Designing a minibinder for ADP-ribosylation factor-like protein 1

The target is ADP-ribosylation factor-like protein 1 from Caenorhabditis elegans.

Target sequence: GGVMSYFRGLFGAREMRILILGLDGAGKTTILYRLQVGEVVTTIPTIGFNVEQVEYKNLKFQVWDLGGQTSIRPYWRCYYANTDAIIYVVDSADRDRVGISRQELATMLQEDELQGAVLAVLANKQDIAGCLTETEVYKALGLDALRNRTIQIFKTSASKGEGLDPAMDWLANQLQQKK

Starting binder: DEYTKRVIKLLKKDIKFLKDLIKIFKKLLKEAEDDDDDDEDDEEFAKDEISYLKKMLKIAKKLLKKFKSGNGEEARINYIGYRFMVLLIRRAMQ

Here is the predicted structure of the unmutated complex.
């Protein structure tokens, strides 16, 4: 009856989809493996790209590399529907490609299906000496121009497991508010 | 270290929280089984939640042992993913 309906609203009524995106080599796979909770990472082969995935009951994490050929990008839309959050991962040590990372982010965020998604930006690889600071990554990605979207940036080193706690805490809070 | 001490304290709280929540869903399951109304959906929901919470409890206990023994780095089960899922559960209960 009514008590059980109430509990369904608390936890398992609705699938949550979180995309982990960024250029190749940014550290997305390492992050996915740190989010793994006893489940196996699976690979979904598609035309021109592979999706790495971990599922927990009503929660799904999906990962692929941005960039590459323009012809495969329409197939990415199969994975945009019902996205609750985007974890955008940037290699803070890769000064040469931060501009490309900005362009990919801006293009992706124009998709109608992603307008409702909260954005967590991970300035990753902060353990590397001489990397871009959190503030430099924020400016380089043009995050100050993104209006009408919930955004937060975090300093991380996925290889060392540093900085992920506060990022995931923030994300959990945002996802609860969207219920 | 200080991080390890904090994680141990949180894991102990999580274990109690998960045990208490399992007890609640076990009561709900028994009430659904005793009710002559059309409660098959409620029984399946309660069974699924109990199974999931028991899985999370097992993971929490394994993590606690590893952090107490100083072997927190040696784990197939990542604390970050565990923490995220429990935080979602806790905030849903508020």
């Amino acid at each position: 009856g009514g008590v059980m309906s109430y509990f369904r609203g608390l936890f398992g009524a609705r699938e949550m989809r979180i995309l982990i995106l960024g250029l190749d080599g940014a550290g997305k796979t390492t992050i996915l493996y740190r989010l793994q909770v006893g489940e196996v990472v699976t690979t979904i082969p598609t035309i021109g790209f592979n999706v790495e995935q971990v599922e927990y009951k009503n929660l799904k994490f999906q990962v692929w590399d941005l960039g590459g050929q323009t012809s495969i990008r329409p197939y990415w839309r199969c994975y945009y529907a019902n996205t609750d959050a985007i974890i955008y991962v940037v290699d803070s040590a890769d000064r040469d490609r931060v501009g490309i990372s900005r362009q990919e982010l801006a293009t992706m965020l124009q998709e109608d299906e992603l307008q409702g998604a909260v954005l967590a930006v991970l300035a990753n690889k902060q353990d590397i000496a001489g990397c871009l600071t959190e503030t430099e990554v924020y400016k380089a990605l043009g995050l100050d121009a993104l209006r009408n979207r919930t955004i937060q940036i975090f300093k991380t080193s996925a290889s060392k497991g540093e900085g992920l706690d506060p990022a995931m805490d923030w994300l959990a809070n945002q996802l609860q508010q969207k219920k | 270290d200080e991080y390890t001490k904090r994680v141990i304290k949180l894991l102990k709280k999580d274990i109690k929280f998960l045990k208490d929540l399992i007890k609640i869903f076990k009561k709900l399951l028994k009430e659904a089984e005793d009710d002559d109304d059309d409660d098959e959906d409620d029984e399946e929901f309660a069974k699924d939640e109990i199974s999931y919470l028991k899985k999370m409890l097992k993971i929490a206990k394994k993590l606690l042992k590893k952090f107490k023994s100083g072997n927190g780095e040696e784990a197939r089960i990542n604390y970050i993913g565990y923490r995220f899922m429990v935080l979602l559960i806790r905030r849903a209960m508020q």

All structures and binding outcomes described here are computed predictions, and none has been measured.

Binder Phe84, on helix 3, sits in a hydrophobic pocket formed by the target's Ile18, Leu59, Phe61, Met168, Leu171, Ala172 and Leu175. What happens when the mutation F84Y adds a hydroxyl to its ring?

Prediction: The candidate is predicted to bind far more weakly, and it cannot be placed reliably on the target. The pocket probably offers a buried hydroxyl neither room nor a partner. The starting design remains the parent, the design on which mutations are made.

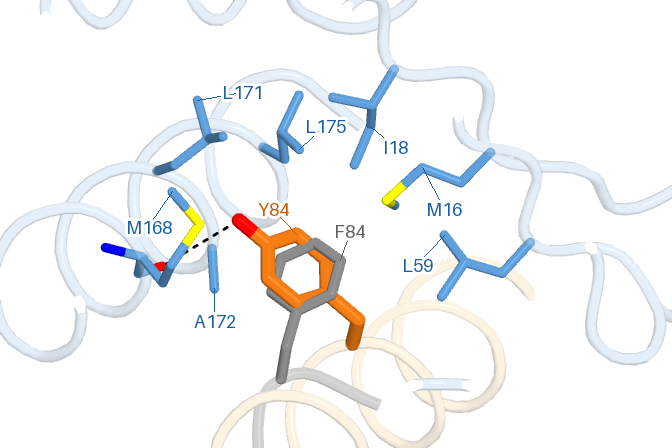
F84Y, with the old side chain in gray, the new one in orange and target residues, including Ile18, Leu59 and Met168, in blue. Throughout, dashed lines are the polar contacts of just the one model drawn; some don't hold up in repeat predictions, and the text doesn't count them.

Next door, binder Met85 rests against the target's Tyr56 and Leu59. How does a long, positively charged side chain fare here, in M85R?

Prediction: M85R is expected to enhance affinity greatly, and this candidate becomes the parent. Arg85 keeps target Leu59, reaches Val37, hydrogen bonds to the Leu35 backbone and forms a salt bridge with Glu39, while binder Tyr52 takes up target Tyr56. The gain may come from engaging the target loop around Val37, though this mutation alone cannot say which contact matters.

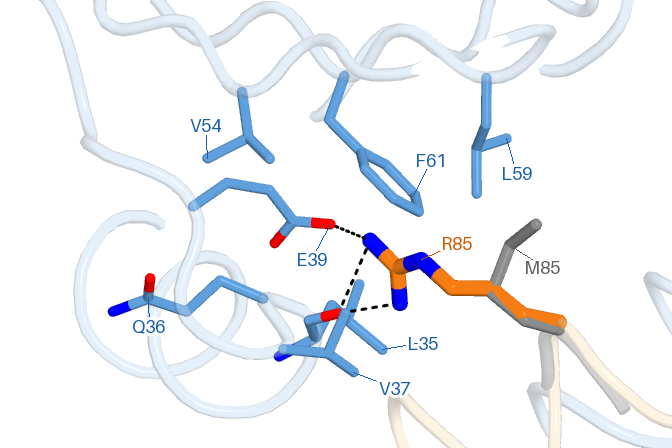
M85R among target Leu35, Val37, Glu39 and Leu59.

Near the end of helix 3, binder Met93 touches target Phe11. Does shortening it to a branched side chain, with M93V, make a difference?

Prediction: Computed affinity is about the same, so Met93 stays. Valine still reaches Phe11, which suggests that a smaller hydrophobic group suffices. Shifts elsewhere may offset each other: binder Lys55 gains target Val37, for instance, while binder Leu88 loses target Met16 and Ala172.

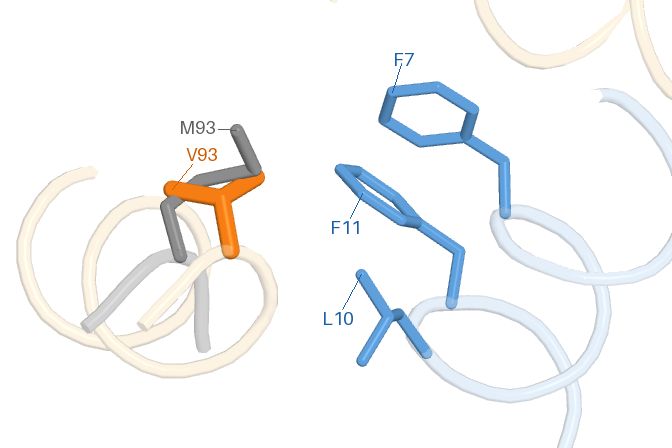
M93V beside target Phe7, Leu10 and Phe11.

Binder Arg83, also on helix 3, forms a salt bridge with target Asp169. What follows if R83Y puts a neutral aromatic ring there?

Prediction: By the score this candidate is far inferior, and it is set aside. Its position on the target is too uncertain for contacts to be read. A likely cause is that tyrosine cannot supply the positive charge that complements this acidic patch.

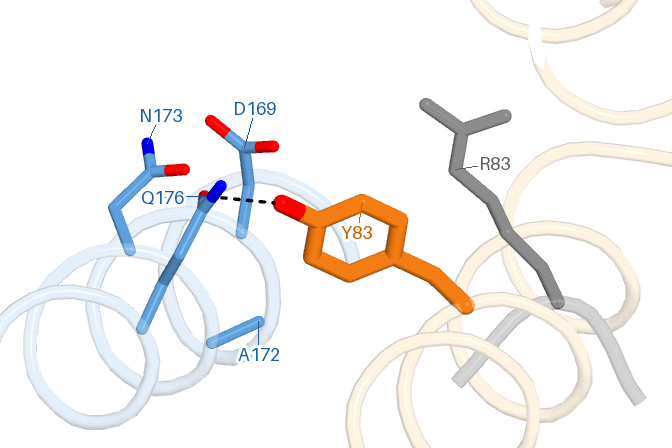
R83Y with target Asp169, Ala172, Asn173 and Gln176.

On helix 2, binder Ile59 leans on target Val37. What does a larger hydrophobic group, introduced by I59F, do to the design?

Prediction: The mutation probably reduces modelled affinity, and Ile59 is retained. Phe59 touches the same Val37, so the ring seems to add bulk without finding another partner. Small gains and losses elsewhere do not clearly explain the result.

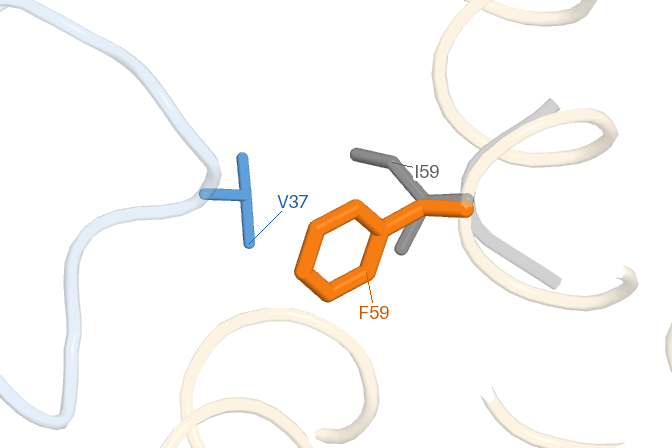
I59F next to target Val37.

Binder Ala46, on helix 2, only grazes target Met4. How does the interface respond when A46W installs the largest side chain?

Prediction: This candidate is predicted to bind much more weakly and is dropped. Trp46 does contact target Val3, Met4 and Phe7, but binder Ile24 and Leu28 lose Phe7, and binder Asp41 loses its backbone hydrogen bond to target Arg8. Tryptophan apparently shifts the target's N-terminal helix out of an existing fit, and the new contacts fail to compensate.

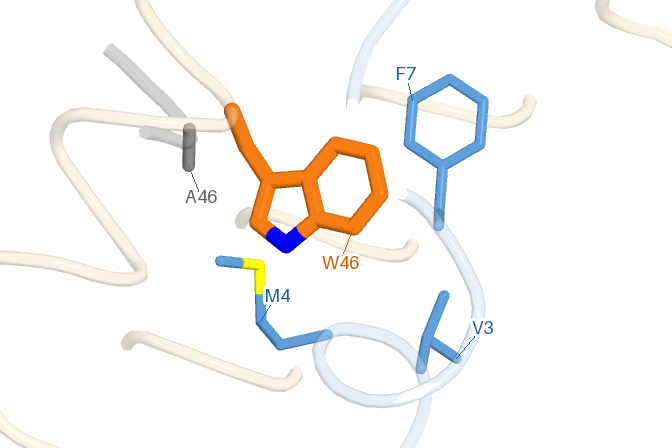
A46W with target Val3, Met4 and Phe7.

Binder Arg85 makes polar contacts with target Leu35 and Glu39 and lies against Val37 and Leu59. What if R85L makes this side chain purely hydrophobic?

Prediction: Little change in affinity is expected, and the parent keeps arginine. Leu85 contacts target Val37 and Tyr56, while binder Arg76 and Asn78 find hydrogen bonds to the target backbone. The Glu39 salt bridge therefore looks dispensable, at least with these adjustments.

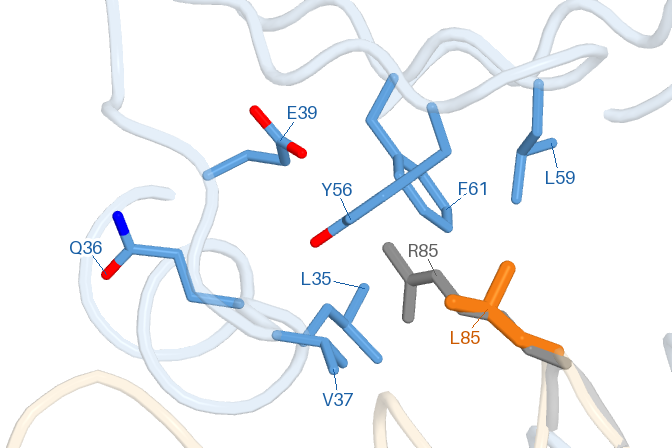
R85L among target Val37, Glu39, Tyr56 and Leu59.

Consider the same binder arginine, spanning target Leu35, Val37, Glu39 and Leu59. How does the compact polar ring of R85H compare?

Prediction: The two are about level by the score, so Arg85 stays. His85 touches target Val37 and Leu59 without a salt bridge. Arginine, leucine and histidine all reach Val37, as the original methionine does not, so that contact may matter more than charge.

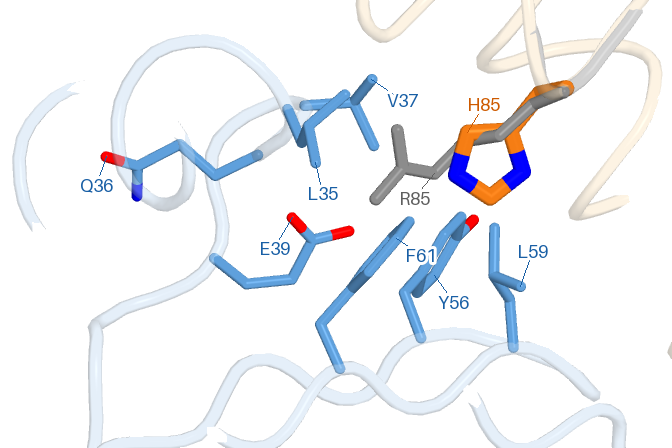
R85H with target Leu35, Val37, Glu39 and Leu59.

Binder Phe84 is enclosed by target Ile18, Leu59, Phe61, Met168, Leu171 and Ala172. What is the effect of exchanging its ring for a flexible amide, in F84Q?

Prediction: F84Q is expected to reduce affinity sharply, with no dependable binding arrangement, and it is discarded. Glutamine would fill less of the pocket and bury polar atoms. Taken with tyrosine, it suggests that this site needs a fully nonpolar occupant.

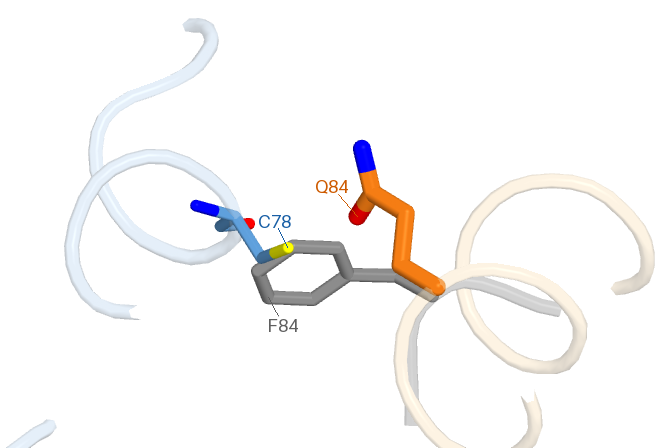
F84Q, with the parent binder overlaid on the candidate's pose and target Cys78 drawn.

One helical turn along, binder Leu87 lies across target Asp169 and Ala172. Does the histidine of L87H suit this partly polar surface?

Prediction: Much weaker binding is predicted, and no trustworthy complex emerges, so Leu87 is kept. Leucine may shield the rim of the Phe84 pocket in a way that a flat, polar ring cannot, even with a target aspartate nearby.

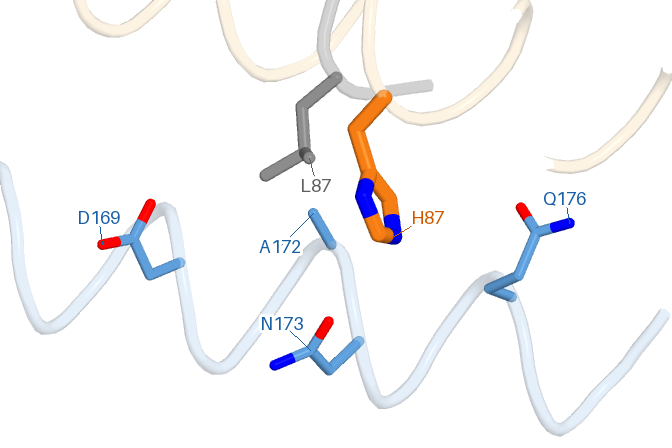
L87H beside target Asp169, Ala172, Asn173 and Gln176.

Another turn along, binder Arg91 hydrogen bonds to target Asn173 and touches Gln176. What comes of R91K, which keeps the charge on a smaller tip?

Prediction: The candidate is predicted to bind slightly more tightly and becomes the parent. Lys91 preserves those contacts, adds target Ala172 and makes a backbone hydrogen bond to Gln176. Its slimmer end may settle more easily against this target helix.

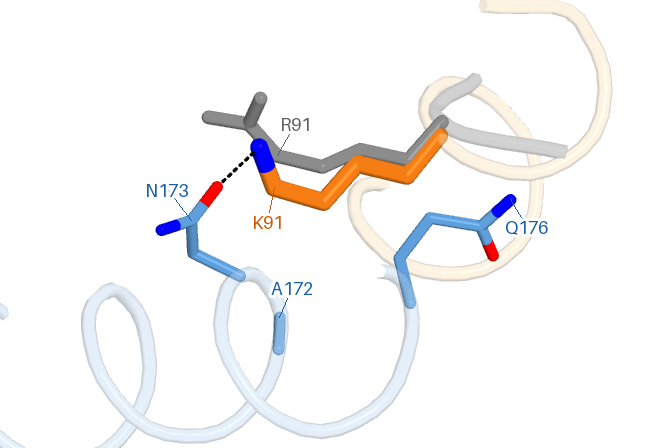
R91K with target Ala172, Asn173 and Gln176.

Back on helix 2, binder Glu49 touches target Phe11 and forms a salt bridge with Lys57. What does reversing its charge with E49K do?

Prediction: The reversal is expected to reduce affinity, and Glu49 stays. Lys49 still touches target Phe11 and hydrogen bonds to its backbone, while binder Asp48 takes over the bridge to target Lys57. That replacement apparently does not make up for putting a positive charge near a target lysine.

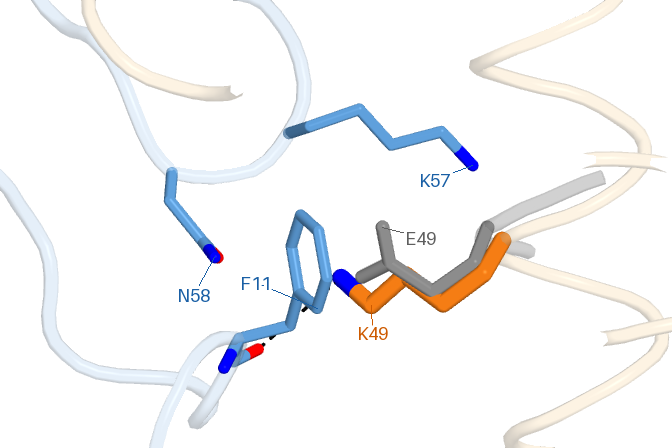
E49K near target Phe11, Lys57 and Asn58.

Early in helix 3, binder Ile77 rests on target Arg34. How does the design fare when I77K puts a lysine there?

Prediction: It is slightly superior by the score, and I77K is carried forward. Lys77 hardly meets Arg34, but binder Ile80 gains target Met168 and binder Arg83 adds a salt bridge to target Asp165. The benefit may be indirect, coming from a small change in how helix 3 sits.

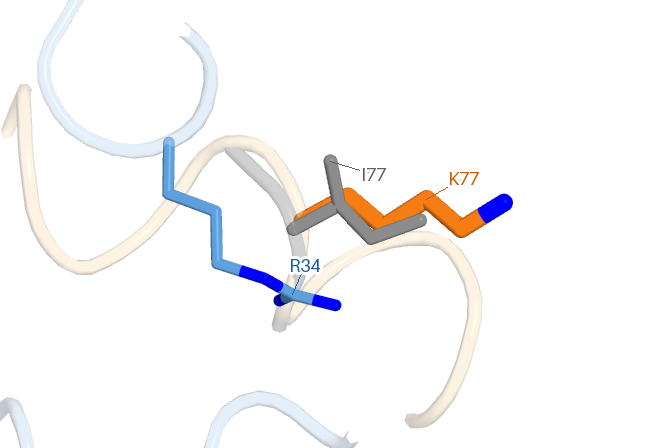
I77K beside target Arg34.

Binder Lys77 now only brushes target Arg34. Does giving it the opposite charge, with K77E, change anything?

Prediction: Modelled affinity is essentially unchanged, and lysine remains. Glu77 makes only glancing contact with target Tyr33 and Arg34 and forms no salt bridge. This position seems too loosely engaged for the sign of its charge to matter.

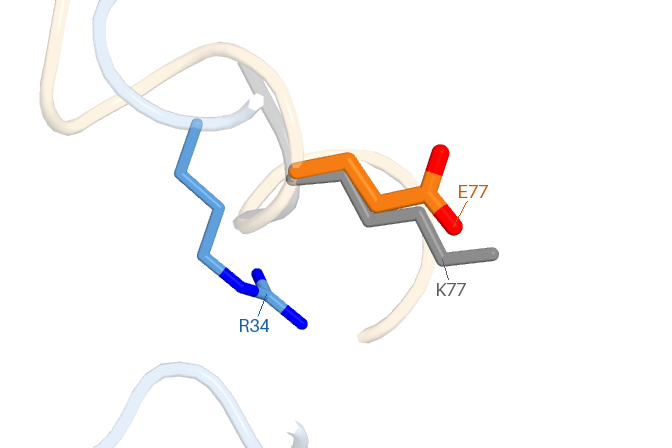
K77E beside target Arg34.

In the parent that carries Lys77, binder Glu49 still contacts target Phe11 and pairs with Lys57. What does E49K do in this background?

Prediction: Once again it is predicted to bind more weakly and is not kept. Lys49 now merely skims target Phe11 and Gly12, and binder Phe45 loses Phe11. New salt bridges from binder Asp48 and Lys55 do not rescue it, which strengthens the inference that position 49 benefits from an acid.

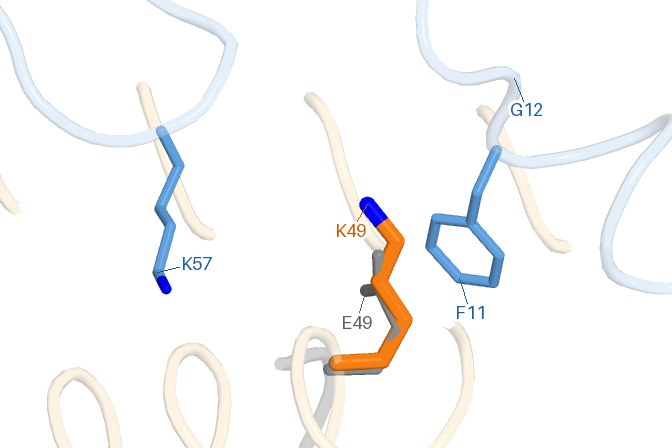
E49K with target Phe11, Gly12 and Lys57.

Binder Lys55, on helix 2, lays its side chain along target Val37 and Tyr56. What happens if K55F offers them an aromatic ring?

Prediction: The candidate is inferior by the score, leaving the parent as it is. Phe55 has the same partners, but elsewhere binder Tyr3 and Ile80 lose packing against target Asp165, and binder Leu87 loses target Ala172. The rigid ring may nudge the binder out of register, despite new contacts with target Arg14.

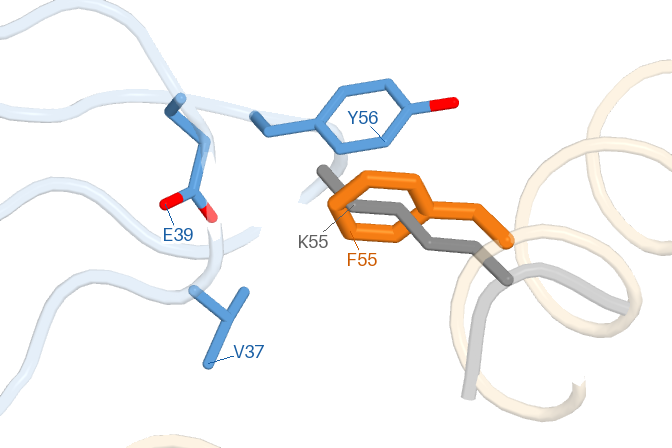
K55F among target Val37, Glu39 and Tyr56.

Binder Arg85 still engages target Leu35, Val37, Glu39 and Leu59. With Lys77 and Lys91 now in the binder, what does restoring the original residue through R85M do?

Prediction: Reduced affinity is expected, so arginine is retained. Met85 turns to target Tyr56, Leu59 and Phe61 and leaves Val37, which binder Tyr82 picks up. Binder Tyr52 also loses target Tyr56. This fits the idea that position 85 serves best when it reaches Val37 itself.

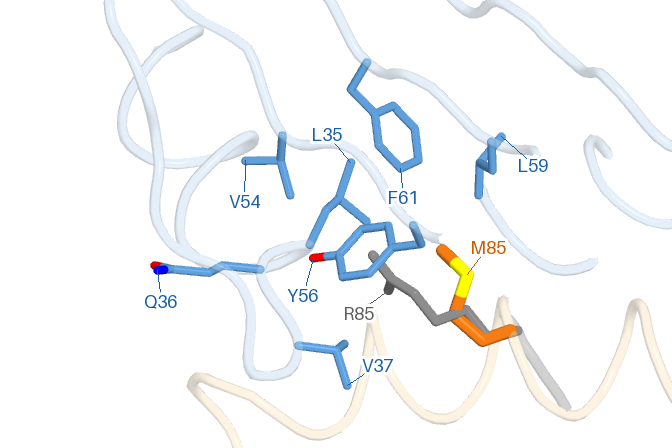
R85M with target Val37, Tyr56, Leu59 and Phe61.

Binder Ile80, on helix 3, nestles against target Leu164, Asp165 and Met168. How does the longer, hydroxyl-tipped side chain of I80Y compare?

Prediction: It is predicted to bind slightly more weakly, and Ile80 stays. Tyr80 keeps target Leu164 and Asp165 and hydrogen bonds to the Gly161 backbone, but gives up Met168. Binder Arg83 also loses its bridge to Asp165, so the new hydrogen bond may not quite repay the losses.

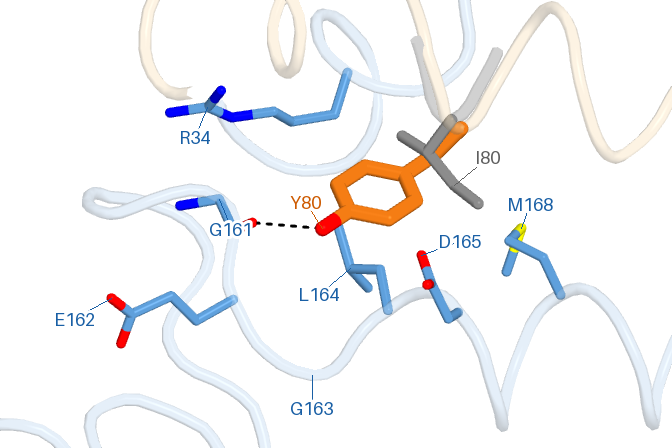
I80Y among target Gly161, Leu164, Asp165 and Met168.

The best design overall carries M85R, R91K and I77K. It is predicted to bind far more tightly than the starting design, and its interface is modelled with confidence.

Final binder: DEYTKRVIKLLKKDIKFLKDLIKIFKKLLKEAEDDDDDDEDDEEFAKDEISYLKKMLKIAKKLLKKFKSGNGEEARKNYIGYRFRVLLIRKAMQ

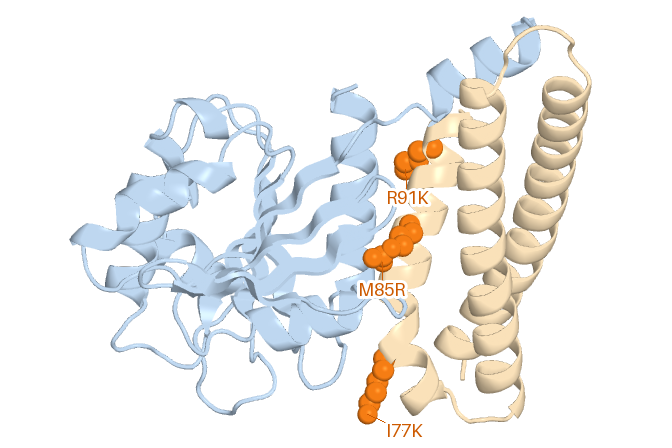
The whole final complex, with the target in pale blue, the binder in pale orange and the side chains that differ from the start as orange spheres.

What, then, does this target want from a binder? The predictions favor an interface built around helix 3, with Phe84 in the hydrophobic pocket, aliphatic Ile80 and Leu87 on either side, and a positive Arg83 facing target Asp165 and Asp169. At binder position 85 they favor a side chain that reaches target Val37, with arginine, leucine and histidine about equal. Lysine has a slight edge over arginine at 91 and over isoleucine at 77, where glutamate does about as well.

On binder helix 2, the predictions favor a small Ala46, an acidic Glu49 opposite target Lys57, and Lys55 and probably Ile59 beside target Val37. In the best design, binder Ile24, Phe25, Leu28 and Phe45 cradle Phe7 of the target's N-terminal helix, and either methionine or valine at binder position 93 can cover target Phe11. The predictions argue against polar groups at binder positions 84 and 87, losing the charge at 83, reversing it at 49, methionine at 85, and bulky aromatic rings at 46, 55, 80 and probably 59, even where such a ring makes new contacts of its own.